# Designing a minibinder against RecU

The binder covered a mostly helical face of RecU, a Holliday junction resolvase from Alicyclobacillaceae. Its first helix lay across hydrophobic patches and an acidic turn, while its second met the target's C-terminal helix.

Target sequence: MKSRKLPGTTQANRGMGLERLLDMTNNAYRNRGQADVNKRPTPVKIQKRLPTGGVVGFLEKASTVDYDGTYRRRSLQFEAKSTKIATSFAFDNLHKHQVEHLRRSLRYGAIAFLIIEFATRHETYFVPAPVIITAWDEMERGGRKSITYDHIREAGELIKPTNGVPLDYLVAVDKWIEIETQLASASV

Starting binder: MIFDPFALMAAFFMLFKRLEGMSKSSNAKEIRSELRSIYSEFKNGGDEEEIAEKLRKLEKKVK

Computed backbone of the complex, before any changes:
């Protein structure tokens, strides 16, 4: 039984940033032995160490996504992004290296996705990386520089505050695993 | 023209989700069986253009 009250409704969650909600969610998953998901630290190339214990350096070029972890013996690889635009998610929110990491992850069997918050709608979606990669590649061939909200709503999964966590995205991961299993099933 | 493996993955997921919403059990079972067959071809390295065409035809059966 949980000893601490958590936000259990979408309305309560409207007052918190996406990163904080994910921290609460990931901590809960870890504490109950469900999954181990972490935010990756930003790499820094150290040029100088200060007497106070601090450092001076510059940010290294990131080559991965912000979040990774393990769930049901599967690698999870994802980014979390928020937009105030209600009708689309613009690809200037992503870097090419993030898309390439998701592409490589999928190739090696990881469950790769984006968590996209439409802040003005108070809705957060799990979006499979194949959907994002396809639309991104269309942009690189001269297509639109965004993916519409309606496309995300249809192709992704609305993330809800269920099972005692504010962003229960593992429900969507479970659906992904179920789809893989069902598609791979021999005739029954 | 969606002939690359990521476009095909997205199409499989989308079509499977649409099938979850169908009310007719016998029609849905037939379409699911066909979808699994196409997915088997995809996982076994089948021709991506041929797979895309099969998915297009199957999608027309999903209203």
């Amino acid at each position: 039984m949980k000893s601490r009250k958590l936000p259990g409704t979408t309305q309560a969650n409207r007052g918190m940033g996406l990163e904080r909600l994910l921290d609460m969610t990931n901590n809960a998953y870890r504490n109950r032995g469900q999954a181990d998901v972490n935010k990756r630290p930003t790499p820094v190339k150290i040029q100088k160490r200060l007497p106070t214990g601090g450092v001076v350096g510059f940010l290294e070029k990131a080559s991965t996504v912000d979040y990774d972890g393990t769930y049901r013996r599967r690698s999870l690889q994802f980014e979390a992004k928020s937009t105030k635009i209600a009708t689309s998610f613009a690809f200037d929110n992503l870097h090419k290296h993030q898309v390439e990491h998701l592409r490589r992850s999928l190739r090696y069997g990881a469950i790769a996705f984006l968590i996209i918050e439409f802040a003005t709608r108070h809705e957060t979606y799990f979006v499979p990386a194949p959907v994002i990669i396809t639309a991104w590649d269309e942009m690189e061939r001269g297509g639109r520089k965004s993916i519409t909200y309606d496309h995300i709503r249809e192709a992704g999964e609305l993330i809800k505050p269920t099972n005692g966590v504010p962003l229960d995205y593992l429900v969507a991961v479970d659906k992904w695993i179920e789809i893989e299993t069902q598609l791979a099933s021999a005739s029954v | 023209m969606i002939f690359d493996p990521f476009a095909l993955m997205a199409a499989f997921f989308m079509l499977f989700k649409r099938l979850e919403g169908m009310s007719k059990s016998s029609n849905a079972k037939e379409i699911r069986s066909e979808l699994r067959s196409i997915y088997s071809e995809f996982k076994n390295g089948g021709d991506e253009e041929e797979i895309a065409e099969k998915l297009r035809k199957l999608e027309k059966k999903v209203k």

All structures and binding outcomes here were computed, not measured. A script chose each round's mutations and applied them to the incumbent, the best design so far. Residues numbered above 100 are the target's; the rest belong to the 63-residue binder.

## The Pro130 patch and the Leu183 surface

Round 1 tried F6Y+M9E. Phe6 had rested against Arg103, Leu106 and Ile133, and Met9 against Pro130. Predicted affinity fell below the incumbent's. Tyr6 kept its neighbours and added a backbone hydrogen bond with Thr134, while Glu9 still met Pro130, where a carboxylate may have been a poor partner for the nonpolar ring.

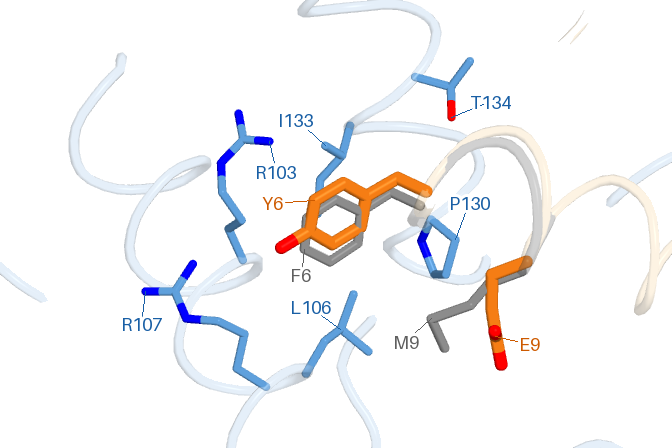
F6Y+M9E near Arg103, Pro130 and Ile133, with old side chains gray, new ones orange and target residues blue. Dashes in these pictures mark polar contacts in a single prediction; the text follows the consensus of the predictions, so the two can differ.

Round 2 tested L35R+R36N. Both original residues touched Leu183, and Arg36 hydrogen-bonded to Gln182. The variant was predicted to associate far less readily. Arg35 only grazed Gln182, Asn36 met Ala186, and Lys17 lost its salt bridge to Glu157. Uncovering Leu183 and dropping those polar bonds probably both hurt.

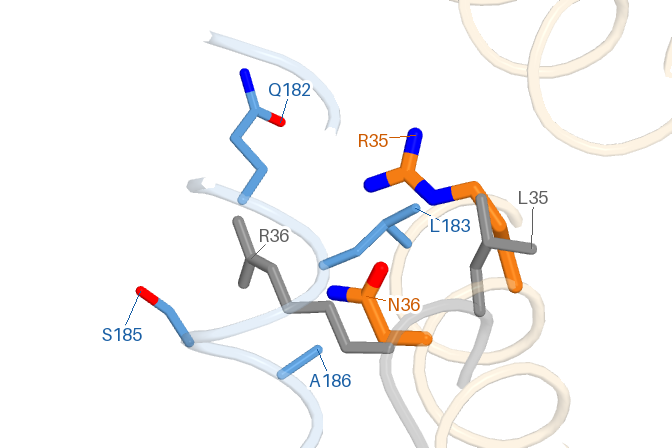
L35R+R36N beside Gln182, Leu183 and Ala186.

Round 3 paired F6Y+R18K, changing the ring beside Leu106 and the arginine salt-bridged to Glu154. The modelled complex was about equally stable. Tyr6 kept its packing and bonded to Arg103's backbone, while Lys18 hardly reached Glu154. Tyrosine thus looked tolerable, casting suspicion on Glu9 in round 1.

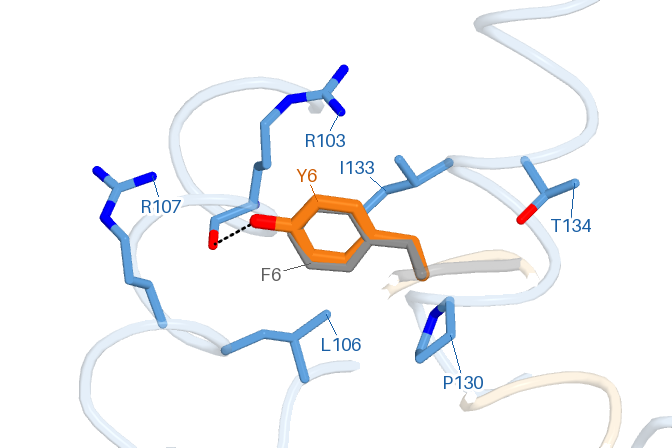
F6Y among Arg103, Leu106 and Ile133.

Round 4 brought F6V+A10G+S33N+L35Y. Phe6 lay on its hydrophobic patch, Ala10 on Pro130 and Val131, and Leu35 on Leu183; Ser33 had no lasting contact. The swap gave a much weaker predicted binder. Val6 lost Arg103, Gly10 scarcely touched Pro130, and Tyr35 kept Leu183. The smaller side chains plausibly loosened helix 1, since Ala7 and Phe16 also lost contacts.

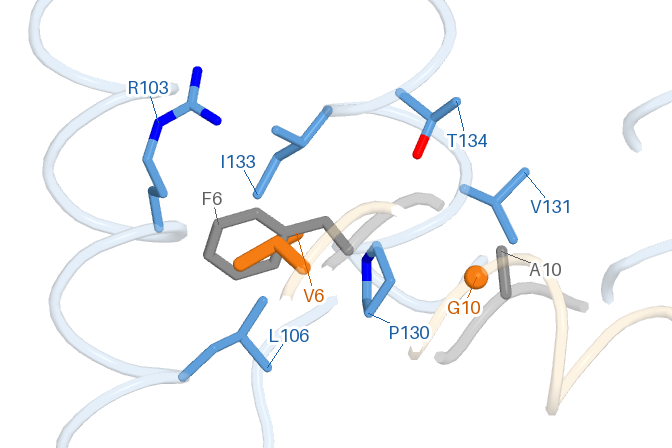
F6V+A10G near Leu106, Pro130 and Val131.

Round 5 combined K17R+L35N+R36F+Y39M. Lys17 had bonded to the backbone of Glu154, Ala155 and Gly156 and paired with Glu157; the other three all touched Leu183. Predicted affinity was badly compromised. No reliable binding position emerged, so contacts could not explain the result, though two contact regions had been disturbed together.

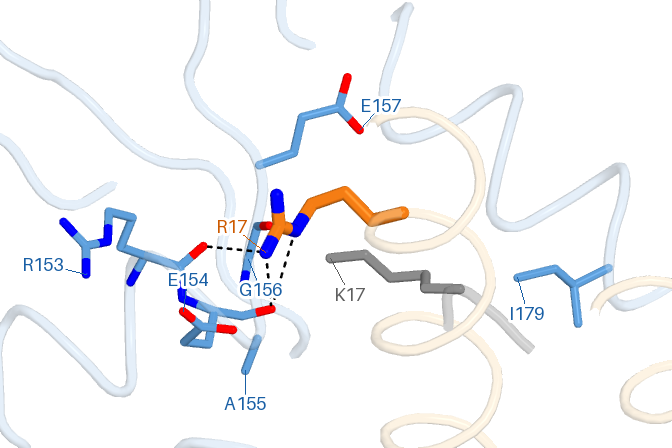
K17R beside Glu154, Gly156 and Glu157.

## Around Gln182

Round 6 introduced F16Q+E20N. Phe16 had leaned on Ile179, Gln182 and Leu183, while Glu20 had no steady partner. Predicted binding strength rose, and this became the incumbent. Gln16 kept all three neighbours, and both new amides hydrogen-bonded to Gln182, which Arg36 released. Phe12 also reached Leu183. Amides can both donate and accept hydrogen bonds, which probably suited this partly polar edge.

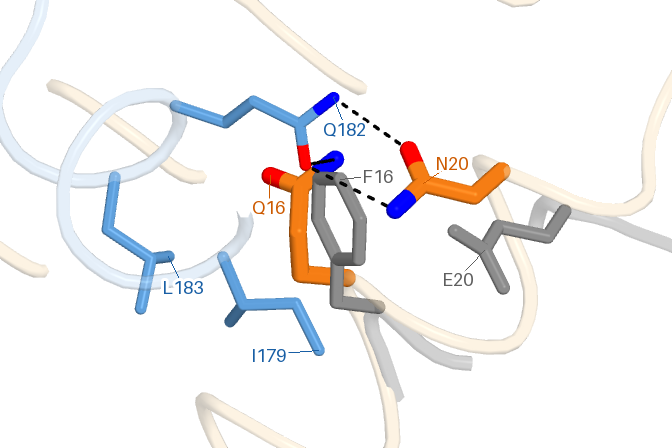
F16Q+E20N against Ile179, Gln182 and Leu183.

Round 7 tried A7F+Y39V. Ala7 made a backbone hydrogen bond with Thr134, and Tyr39 covered Leu183 and Ala184. Computed affinity dropped sharply. Phe7 kept the bond and added packing, but Val39 missed Ala184, and Arg36 left Leu183. Thinner coverage there was a plausible cause, although the bulk of Phe7 could have contributed.

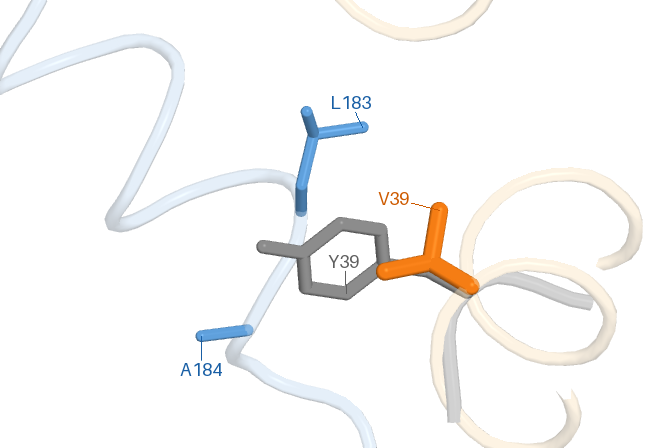
Y39V beside Leu183 and Ala184.

Round 8 tested Q16T+R36D, replacing the glutamine bonded to Gln182 and the arginine now lying on Leu183 and Ser185. Association was predicted to be far less favorable. Thr16 reached only Ile179, Asp36 only Ala186, and Phe12 lost Leu183. Both replacements were probably too short.

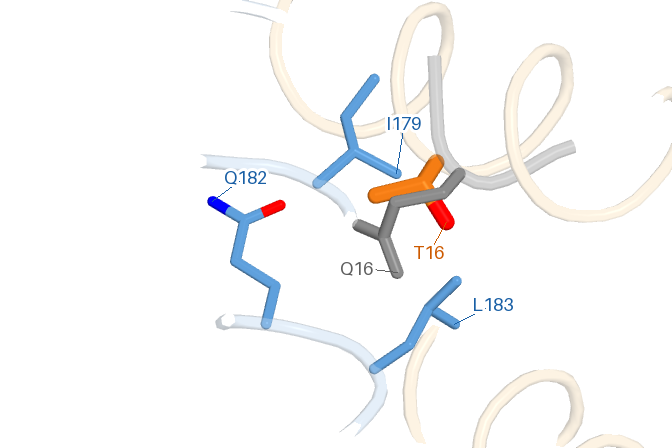
Q16T near Ile179, Gln182 and Leu183.

Round 9 applied A7N+R36E to the Thr134 contact and the same arginine. The modelled complex was much less stable. Asn7 touched Thr134 without the backbone bond, and Glu36 bonded to Ser185 but left Leu183. Either loss could have mattered, and negative charge may be unwelcome near the end of a target helix, where backbone carbonyls are exposed.

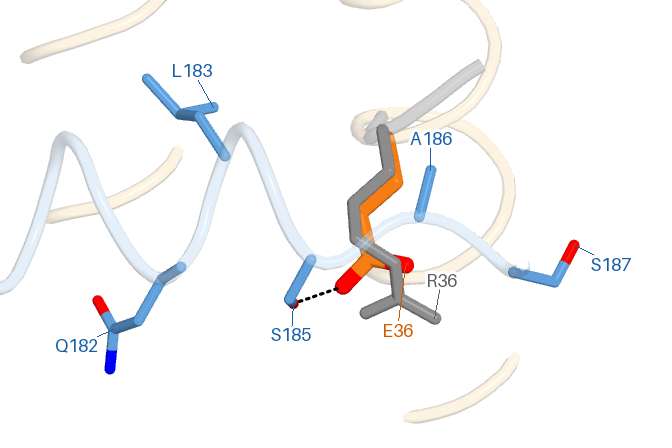
R36E near Leu183, Ser185 and Ala186.

## Arg103 and the acidic turn

Round 10 combined F6E+F13H+Q16M+R36Q. Phe6 sat beside Arg103, and Phe13 against Trp176, Ile179, Glu180 and Leu183. Gln16 bonded to Gln182, and Arg36 lay on Leu183. The result was a stronger predicted binder, and all four mutations entered the incumbent. Glu6 gave up Leu106 but formed a salt bridge with Arg103, despite the like charge of nearby Asp137. His13 and Met16 preserved the packing, and Gln36 bonded to Gln182's backbone while touching Leu183. The new polar bonds may have helped, but no mutation could be credited individually.

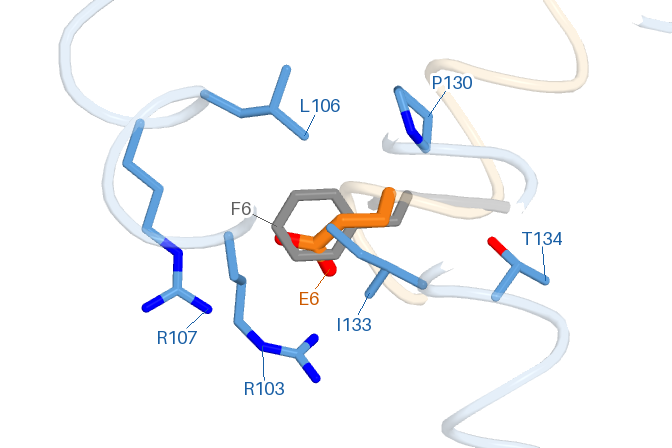
F6E beside Arg103, Leu106 and Ile133.

Round 11 tried E6K+F12Y+M14A+K17A. Glu6 paired with Arg103, Phe12 touched Leu183, Met14 touched Ala155, and Lys17 gripped the Glu154–Glu157 turn. Expected affinity suffered greatly, and the binder could not be placed with confidence. Contacts therefore offered no explanation, though Lys6 might repel Arg103 and alanine could not reproduce Lys17's bonds.

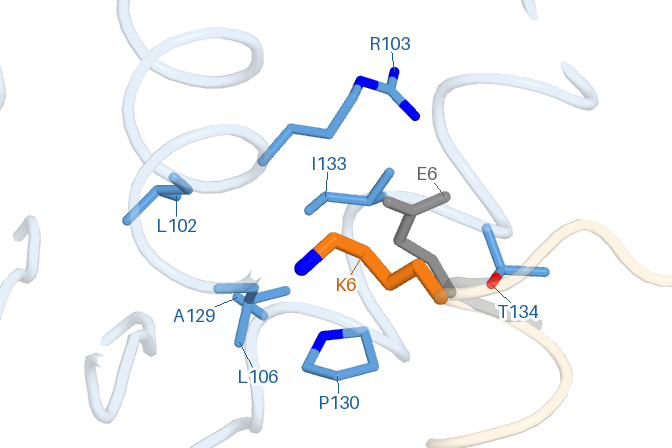
E6K laid onto the earlier design's pose, near Arg103 and Ile133.

Round 12 tested M14Q+E53R. Met14 rested on Ala155, and Glu53, in helix 3, had no stable target contact. Predicted binding strength stayed about level, so the incumbent stood. Gln14 just brushed Ala155, Arg53 found no partner, and Arg18 lost its Glu154 bridge. New contacts from Ile2 to Glu138 and Lys17 to Ile179 may have compensated.

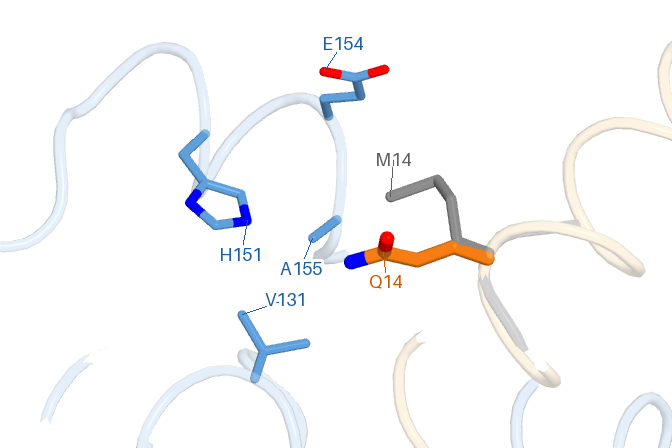
M14Q near Glu154 and Ala155.

Round 13 used M14Q+K60A, changing the Ala155 contact and another noncontacting helix 3 residue. Computed affinity was essentially retained, and neither mutation was kept. Gln14 skimmed Glu154, Ala60 stayed clear, and Arg18's bridge again disappeared as Lys17 reached Ile179. Met14's packing appeared dispensable.

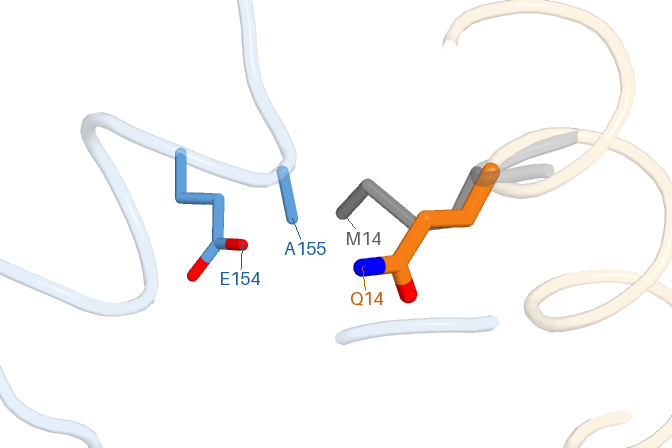
M14Q beside Glu154 and Ala155.

## The edges of the interface

Round 14 combined D4T+M14Q+Q36R+E53R. Asp4 paired with Arg141 near the like-charged Asp137, Met14 touched Ala155, Gln36 held Gln182 and Leu183, and Glu53 had no partner. The variant was predicted to associate about as readily as the incumbent, which stayed. Thr4 shed both attraction and repulsion, perhaps an even trade, and Gln14 bonded to Glu154's backbone. Arg36 kept Gln36's contacts and added Ser185, suggesting that either residue could serve.

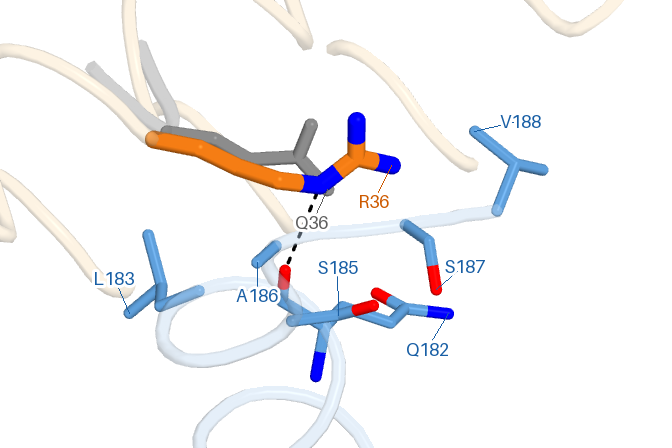
Q36R against Gln182, Leu183 and Ser185.

Round 15 tried D4N+Q36F, replacing the partners of Arg141 and the Gln182 backbone. The modelled complex was less stable. Asn4 hydrogen-bonded to Asp137. Phe36 touched Leu183 and Ala186 but could not bond to Gln182, and its ring may have displaced neighbours: Phe12 and Met16 lost Leu183, and Tyr39 lost Ala184.

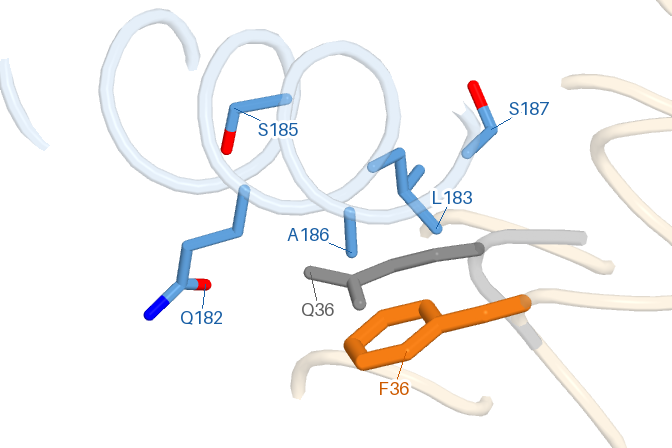
Q36F near Gln182, Leu183 and Ala186.

Round 16 tested S33P+Y39F. Ser33 grazed Ser187, and Tyr39 spanned Leu183 and Ala184. The variant was expected to bind much like the incumbent and was not adopted. Pro33 settled against Ser187 and Phe39 kept both contacts, suggesting that the ring mattered more than the hydroxyl. Arg18's bridge was again absent.

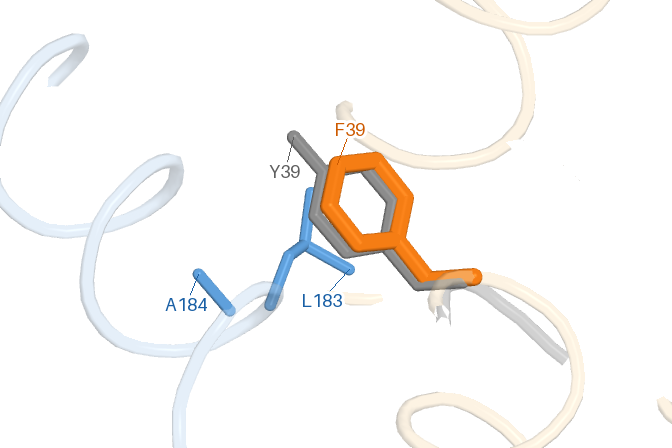
Y39F against Leu183 and Ala184.

Round 17 applied E6Q+R18F to the residues salt-bridged with Arg103 and Glu154. Predicted affinity was severely compromised. Gln6 touched only Ile133, and Phe18 made no lasting contact. Since Arg18's bridge had repeatedly proved expendable, losing Arg103 seemed the likelier cause, though Phe18 may have carried its own cost.

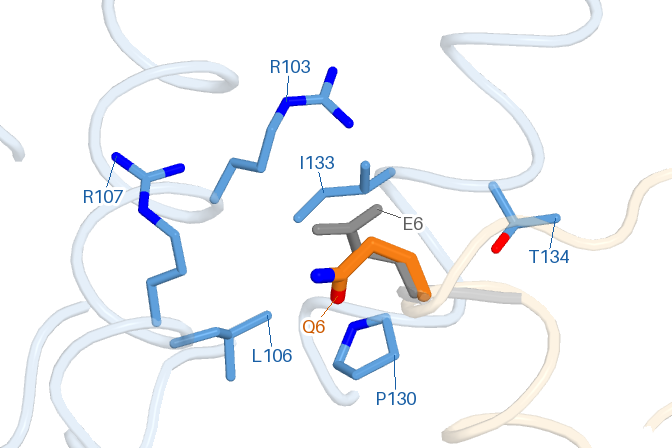
E6Q near Arg103 and Ile133.

Round 18 combined E6Q+M9L+R18Y+Y39I, altering both of those bridges, the Met9 contact with Pro130 and the ring over Leu183 and Ala184. Predicted binding strength was far lower. With no dependable pose, contacts could not explain why, although the changes resembled those of rounds 7 and 17.

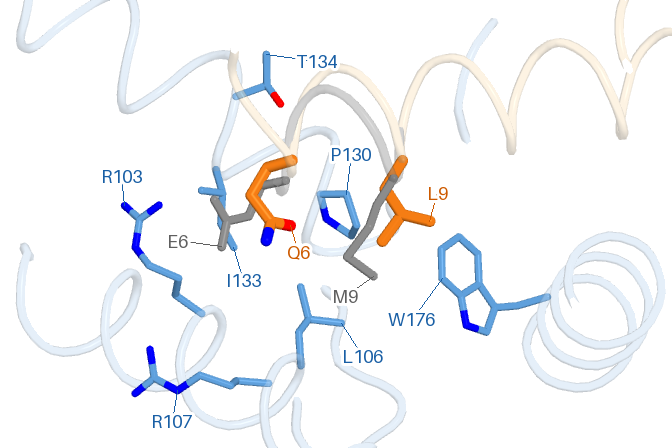
E6Q+M9L near Arg103, Pro130 and Ile133.

## What RecU wants from a binder

The best design came from round 10 and differed from the start by F6E+F13H+F16M+E20N+R36Q. It was predicted to bind far better than the start, with a confidently modelled interface.

Final binder: MIFDPEALMAAFHMLMKRLNGMSKSSNAKEIRSELQSIYSEFKNGGDEEEIAEKLRKLEKKVK

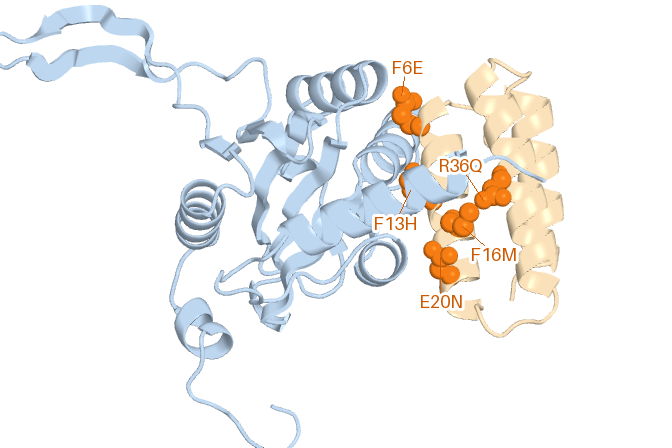
The final complex, with the target pale blue, the binder pale orange and side chains that differ from the start as orange spheres.

Most mutations came in groups, so these preferences remain inferences. Above all, the predictions favored keeping the target's Leu183 covered by binder positions 12, 13, 16, 35, 36 and 39. That meant rings at 12, 13 and 39, methionine or glutamine at 16, leucine at 35, and glutamine or arginine at 36, with Asn20 bonding to Gln182 alongside.

Along the rest of helix 1, they favored a residue at 6 that engaged Arg103, whether glutamate or an aromatic. The best design also kept alanines at 7 and 10, Met9 on Pro130, and Lys17 at the acidic turn. Positions 14, 33, 53 and 60 looked tolerant, as did lysine at 18.

The changes to avoid, going by the predicted losses, were short or acidic residues at 36, threonine at 16, nonaromatic residues at 39, charge at 9 or 35, glycine at 10, aromatics at 18 or 36, and valine, glutamine or lysine at 6.